# A helical minibinder against a type VI secretion protein

A tryptophan on a β-strand is the landmark of this site, with an arginine and a glutamate close by and prolines toward the edges. It belongs to a type VI secretion protein from Burkholderiaceae. All structures and outcomes here are computed: plausible predictions of a structural model, with no measurement behind them.

Target: MTDFARKLATWCLTACIAASLGGCAMPSVLSFKGDKVKWDAMAFSASDDVNNNSPVAVDVVFVTDEAMLARIAELPASKWFAGRADLVSTFPKSIGYRSWEFVPGQHLDVPGDTFDRPRVAAAFVFANYAGPGAHRVRIEQFSGRLAVQLDDNTLSVSAVK

Starting binder: DVEEEIAALLRELARAYGRPKAEQRRKLDALVGFYAEHRERLPEEIRLQYESFRRAFERRLAA

Here is the predicted structure of the unmutated complex.
Amino acid sequence: MTDFARKLATWCLTACIAASLGGCAMPSVLSFKGDKVKWDAMAFSASDDVNNNSPVAVDVVFVTDEAMLARIAELPASKWFAGRADLVSTFPKSIGYRSWEFVPGQHLDVPGDTFDRPRVAAAFVFANYAGPGAHRVRIEQFSGRLAVQLDDNTLSVSAVK
Amino acid sequence: DVEEEIAALLRELARAYGRPKAEQRRKLDALVGFYAEHRERLPEEIRLQYESFRRAFERRLAA
Repeated sequence: MTDFARKLATWCLTACIAASLGGCAMPSVLSFKGDKVKWDAMAFSASDDVNNNSPVAVDVVFVTDEAMLARIAELPASKWFAGRADLVSTFPKSIGYRSWEFVPGQHLDVPGDTFDRPRVAAAFVFANYAGPGAHRVRIEQFSGRLAVQLDDNTLSVSAVK
Repeated sequence: DVEEEIAALLRELARAYGRPKAEQRRKLDALVGFYAEHRERLPEEIRLQYESFRRAFERRLAA
């Protein structure tokens, strides 16, 4: 191992140790680099046959840091709904949600200011379907008007013009 | 808390989906009565949620 490689390894190890000490400064910086949620509105539409002709709970979830994002990004809706109260109680600065219950055939326009325009690392829609599937959609658009379609066993999110 | 009570009534009515229509009607009437009494104290987003839910639920009961 050359002197340069040894010095570089020492610097990398020192940087990792410094980054782990106290820990709190780095997460704060990363959360300021998120996307600001600027939706004009979010329209929900539940089909007449939604969730096997049954009501369905829907959460719009906001994640404010990358560590929480890693926990949520692969989580199926069933585990989200089972654990959401504990998760938000434990990490109130990292995750939050708004919740609705929809019945078959319901349509609701939610004004964008309802969501308080947070800065987020990611946003998701979870729908508590009884049938199999992850029932999770990551929202990629943070402005304009969005549509959430709740069908028999399918959740989708799209832009509306 | 009025907002918590309206949310509880909405959930209770949703959970009554598929039960006898008389039970659904009683729960719907309770929701409607509570809303009418307290609507002035409810935020716009709660009023919009209530109106869309009630409309869809009543359409189903009429069918």

The 63-residue binder lays helix 3 across the target's strands, while its Ala14 and Tyr17 reach the target's Pro55. Each mutant is built on the baseline, the best design so far, and compared with it.

## Helix 3 and the strands

Carrying L48E/Q49L/S52F, the predicted complex appears far less stable than the baseline. The binder's Leu48, Gln49 and Ser52 had met the target's Pro111, Trp100 and Gln106 respectively, and the mutant finds no reliable pose. Phenylalanine cannot make the serine's hydrogen bond, though any of the swaps could be responsible.

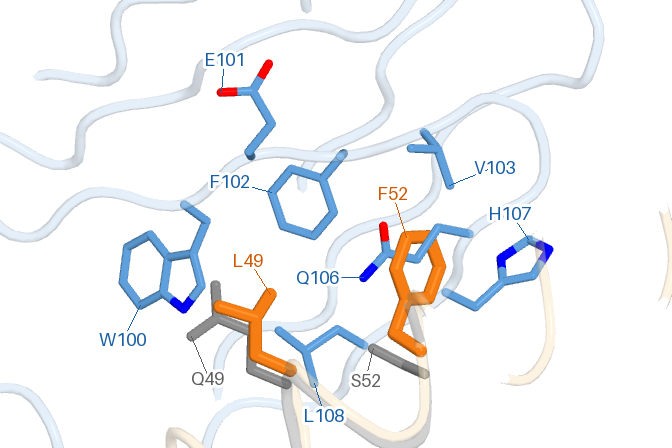
Q49L and S52F laid onto the baseline pose near Trp100, Gln106 and Leu108, with old side chains gray, new ones orange and target residues blue. Here and below, any dashes link polar atoms that lie close in one sampled model; the text follows the consensus of the predictions, so the two can differ.

In predicted binding, R11W/S52N/F53L is a large step backward. The binder's Arg11 only grazed the target's Glu101, while its Phe53 rested on Val103 and Gln106. Asparagine could still hydrogen-bond, and the bulky tryptophan may be awkward, but without a trustworthy pose I cannot separate them.

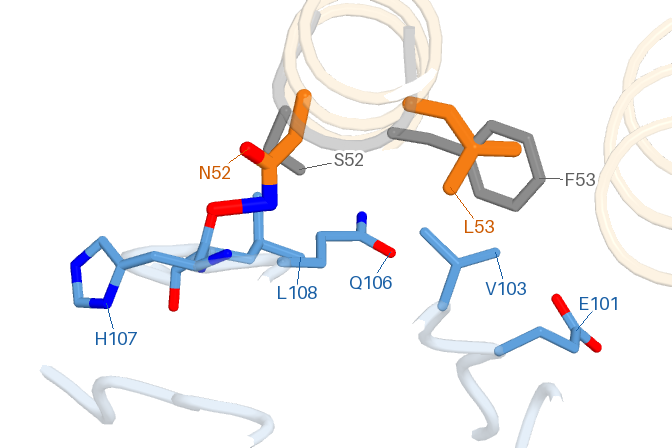
S52N and F53L with the target's Val103, Gln106 and Leu108.

The computed effect of L48I/S52D/F57L on binding is a steep reduction. The placement becomes uncertain. Aspartate brings charge to where serine touched the target's Leu108, isoleucine reshapes the contact with Pro111, and the binder's Phe57 had only brushed Val103.

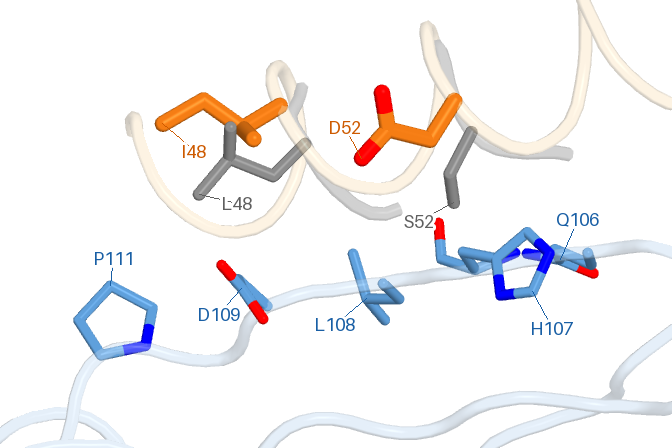
S52D and L48I laid onto the baseline pose by the target's Gln106, Leu108 and Pro111.

Following F53W/F57E/R60Q, predicted binding falls sharply. Again no pose is convincing. A larger ring and a carboxylate beside the target's Val103 could both be unwelcome; the binder's Arg60 was hardly touching Pro104.

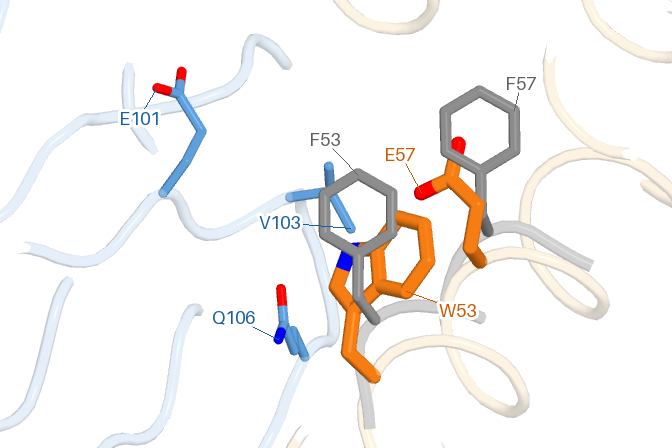
F53W and F57E laid onto the baseline pose by the target's Val103 and Gln106.

## The loop facing the target's Pro55

The binder bearing Y17R/E40S/F53T is predicted to engage far less tightly than the baseline. Its Tyr17 had lain against the target's Pro55 and Pro104 and hydrogen-bonded to the backbone of Asn53, while its Glu40 had no lasting contact. Two aromatic rings go at once, which may explain why the mutant never settles.

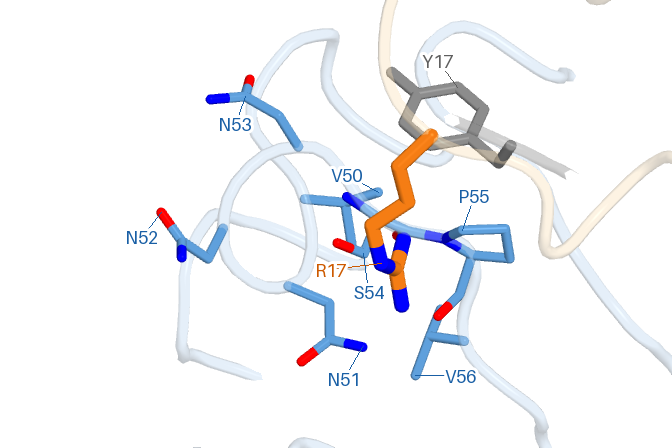
Y17R laid onto the baseline pose by the target's Asn53, Ser54 and Pro55.

For Y17F/L48E/F53I, no real change in affinity is expected. The binder's Phe17 loses the hydrogen bond but keeps both target prolines and adds Val103, suggesting that the ring matters more than the hydroxyl. Its Ile53 retains the phenylalanine's partners, its Glu48 leaves Pro111, and its Phe57 closes on Val103. The starting design remains the baseline.

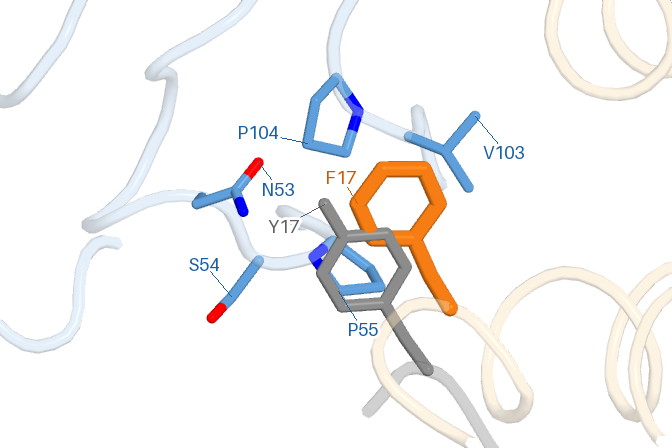
Y17F with the target's Asn53, Pro55, Val103 and Pro104.

## The Asp113 edge and the rest of the binding face

With E44R, the modelled complex appears more stable than the baseline. The binder's Glu44 had no steady partner, whereas arginine lies against the target's Pro111 and forms a salt bridge with Asp113. Reversing the charge beside an acidic residue is the likely reason, and this single swap is carried forward.

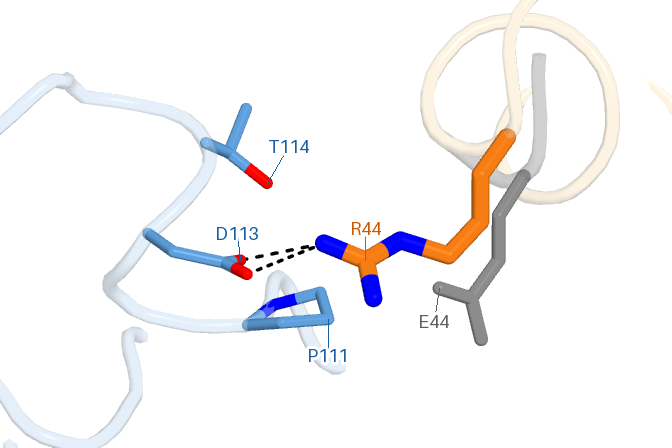
E44R with the target's Pro111, Asp113 and Thr114.

Y17I/R44K/A56R is a major setback for predicted binding. Lysine keeps the charge that faced the target's Asp113, but isoleucine removes the ring from the prolines, and a long arginine replaces the alanine against Gln106. The pose is too uncertain to apportion blame.

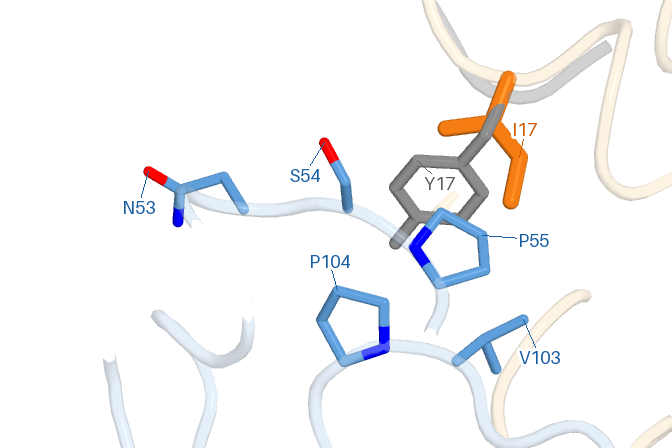
Y17I laid onto the baseline pose by the target's Pro55, Val103 and Pro104.

The expected effect of E45W/S52R/A56E on binding is a large reduction. The binder's Trp45 trades glutamate's salt bridge with the target's Arg98 for packing on Arg98 and Ser99. Its Arg52 and Glu56 both lose touch with Gln106, and its Arg11 comes near the like-charged Arg84. Any of these could contribute.

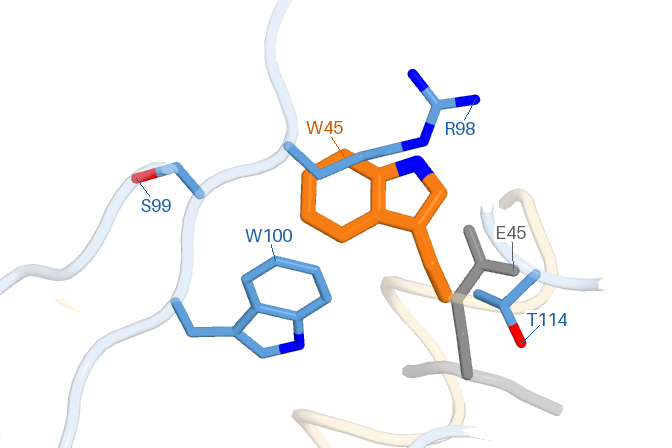
E45W with the target's Arg98, Ser99 and Trp100.

After Y17K/L48A/Q49H, computed binding is much reduced. No dependable pose emerges. The swaps take the ring off the target's Pro55, shorten the side chain on Pro111 and change the partner of Trp100, so packing may suffer along the whole face.

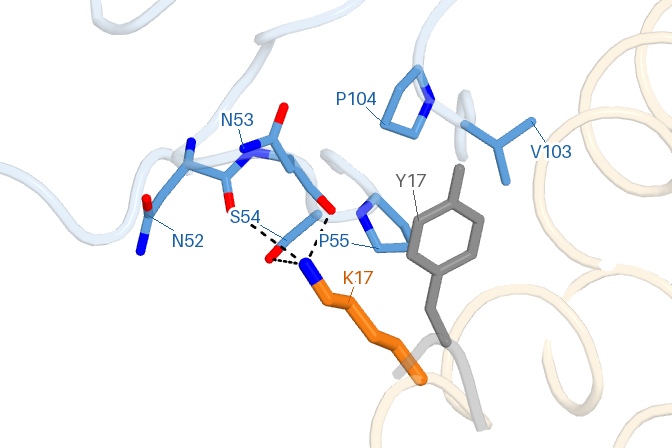
Y17K with the target's Pro55, Val103 and Pro104.

With R44S/F53Q/R59H, the binder is expected to hold far less tightly. Serine cannot form the salt bridge to the target's Asp113, glutamine puts a polar group by Val103, and histidine may fall short of the Gly105 backbone that the binder's Arg59 reached. These are inferences, since the mutant has no clear pose.

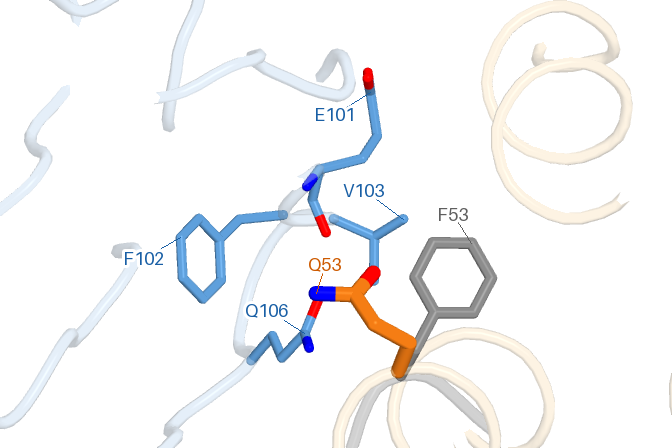
F53Q laid onto the baseline pose by the target's Val103 and Gln106.

## Around the target's Trp100 and Gln106

The predicted effect of E45W/S52N/A56H on affinity is beneficial. The binder's Trp45 gives up the salt bridge and packs against the target's Arg98 and Trp100. Its Asn52 keeps serine's hydrogen bond to Gln106 and adds one to the backbone of His107, while its His56 covers Val103 as well as Gln106.

All three swaps enter the baseline. E45W and S52N each appeared earlier in a much poorer mutant, so the accompanying swaps evidently matter.

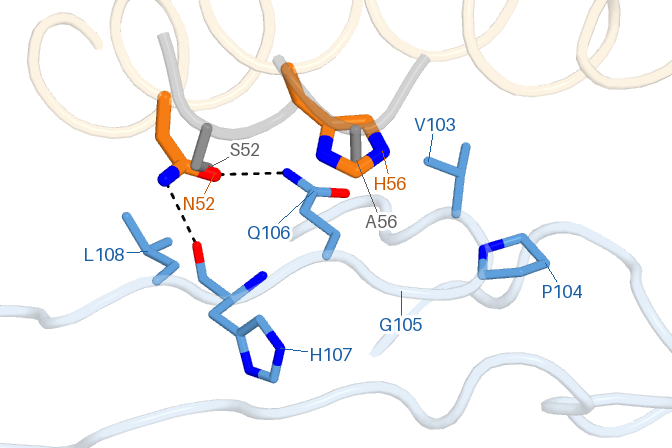
S52N and A56H with the target's Val103, Gln106, His107 and Leu108.

Carrying Q49Y, the predicted complex appears about as stable as the baseline. Tyrosine stays on the target's Trp100, adds Leu108, and moves the backbone hydrogen bond from Ser99 to Glu101. Elsewhere the binder's Arg15 pairs with Glu101 as its Arg11 lets go. The exchanges seem to cancel, and the binder keeps Gln49.

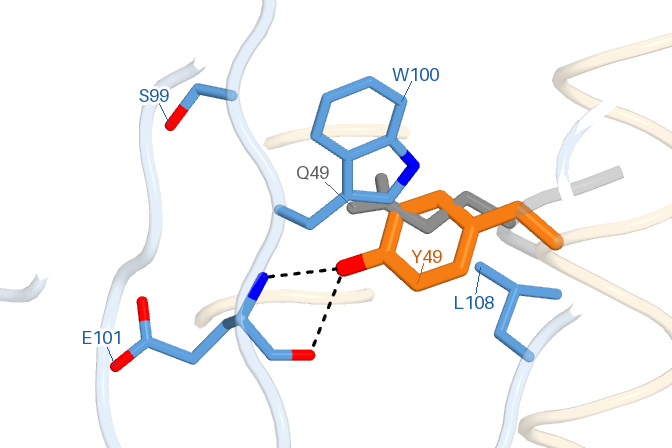
Q49Y with the target's Ser99, Trp100, Glu101 and Leu108.

L48F is a long step backward in modelled binding. Phenylalanine keeps leucine's contact with the target's Pro111 and adds Thr114, so the contacts do not explain the loss. Perhaps the rigid ring is too bulky here.

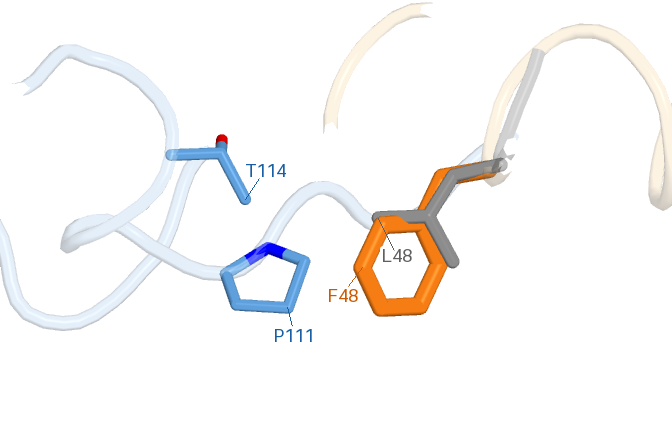
L48F with the target's Pro111 and Thr114.

The effect of A14L/R44L/Q49L on binding is predicted to be a severe reduction. The leucines cannot supply the salt bridge to the target's Asp113 or the hydrogen bond to Ser99, and the one replacing alanine may crowd Pro55. No credible pose remains to check this against.

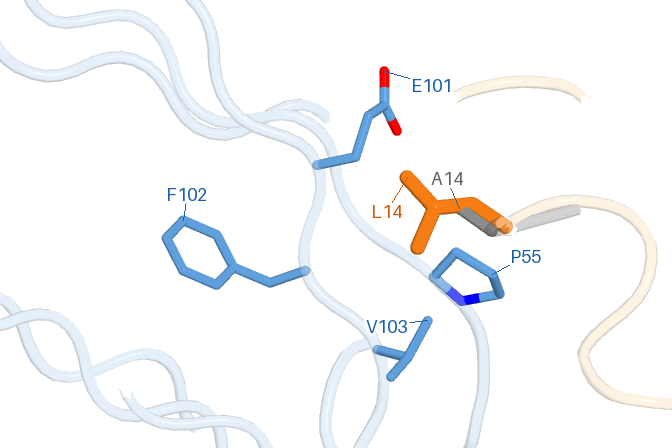
A14L laid onto the baseline pose by the target's Pro55, Glu101 and Val103.

## The Glu101 flank and helix 3

Following L10I/E40D/F53L, predicted binding is enhanced. The binder's Ile10 reaches the target's Glu101, which leucine did not steadily do. Its Leu53 withdraws from Glu101 and only skims Gln106, and position 40 stays out of contact. Helix 1 may seat better beside the smaller residue, but no swap is isolated. All three are carried forward.

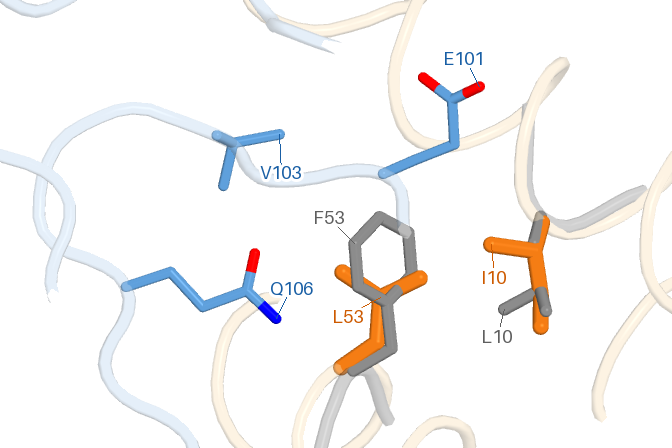
F53L and L10I with the target's Glu101, Val103 and Gln106.

The Y17A/W45Y/N52A binder is modelled as engaging much less tightly than the baseline. Its Ala17 loses both target prolines, its Tyr45 misses Trp100, and its Ala52 forfeits the hydrogen bonds to Gln106 and His107. The cost is plausibly shared.

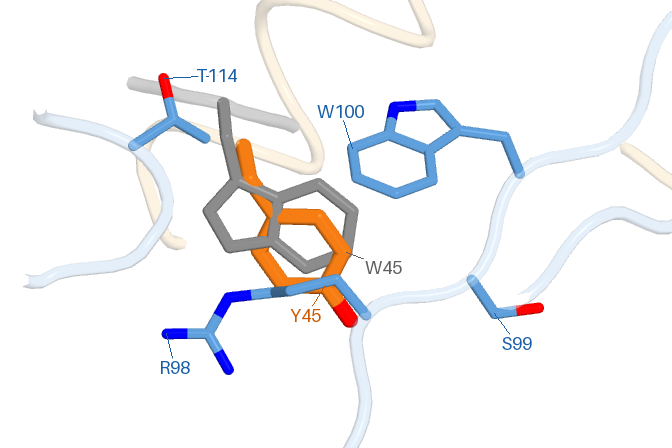
W45Y with the target's Arg98, Trp100 and Thr114.

For affinity, W45F/Q49K/H56F is predicted to be strongly detrimental. The binder's Phe45 also misses the target's Trp100, and its Ile10 leaves Glu101. Its Lys49 gains a hydrogen bond to the Ser99 backbone and its Phe56 adds Gly105, apparently without compensating.

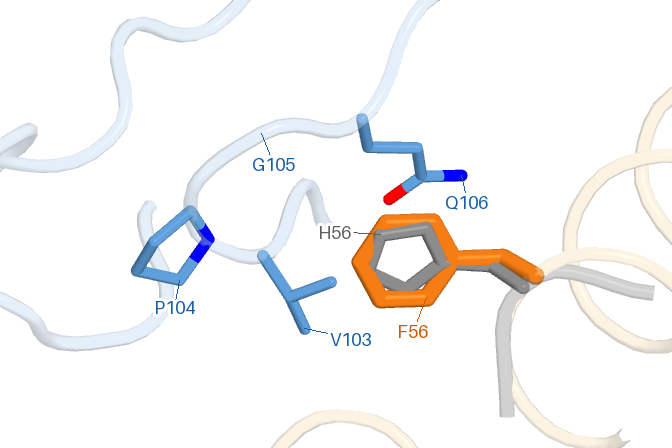
H56F with the target's Val103, Gly105 and Gln106.

With W45G alone, the computed complex appears far less stable. Glycine scarcely meets the target's Arg98 and Thr114 and loses Trp100 altogether; the binder's Ile10 also leaves Glu101, although its Arg15 gains a salt bridge there. This supports a real role for the indole, though glycine may also loosen the helix.

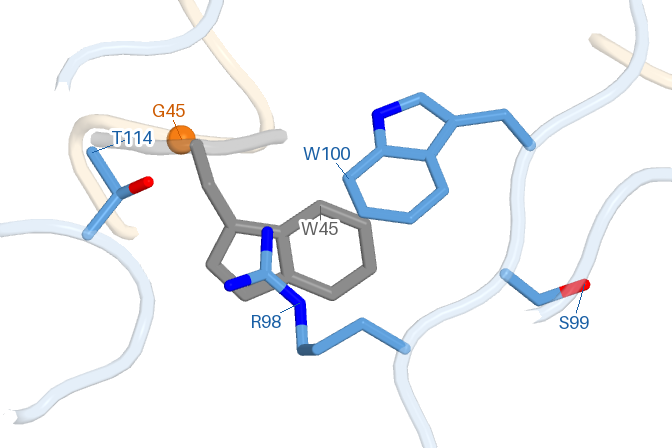
W45G with the target's Arg98, Trp100 and Thr114.

## What the site asks of a binder

The best design carries L10I/E40D/E44R/E45W/S52N/F53L/A56H. It is predicted to bind far better than the start, with a confidently modelled interface.

Final binder: DVEEEIAALIRELARAYGRPKAEQRRKLDALVGFYAEHRDRLPRWIRLQYENLRRHFERRLAA

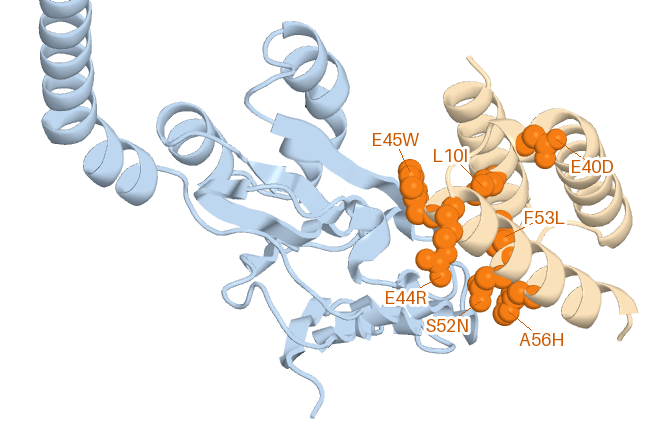
The final complex, with the target pale blue, the binder pale orange and side chains that differ from the start as orange spheres.

The predictions favor an interface carried by helix 3, with arginine at binder position 44 facing the target's Asp113 and tryptophan at 45 spanning Arg98, Trp100 and Thr114. Single swaps support both. They also favor leucine over phenylalanine at 48, against Pro111, while 49 accepts glutamine or tyrosine against Trp100.

The remaining preferences come from combined swaps and are less certain. At binder position 52, the predictions favor a small neutral hydrogen-bonding side chain for the target's Gln106 and the His107 backbone, with histidine at 56 over Val103. They favor an aromatic ring at 17 between the target's Pro55 and Pro104, a moderate hydrophobe at 53, and isoleucine at 10 against Glu101.

They argue against removing the ring at 17, stripping the side chain from 45, or putting charge or bulk at 52. Extra contacts alone, as L48F and Q49Y show, need not improve predicted binding.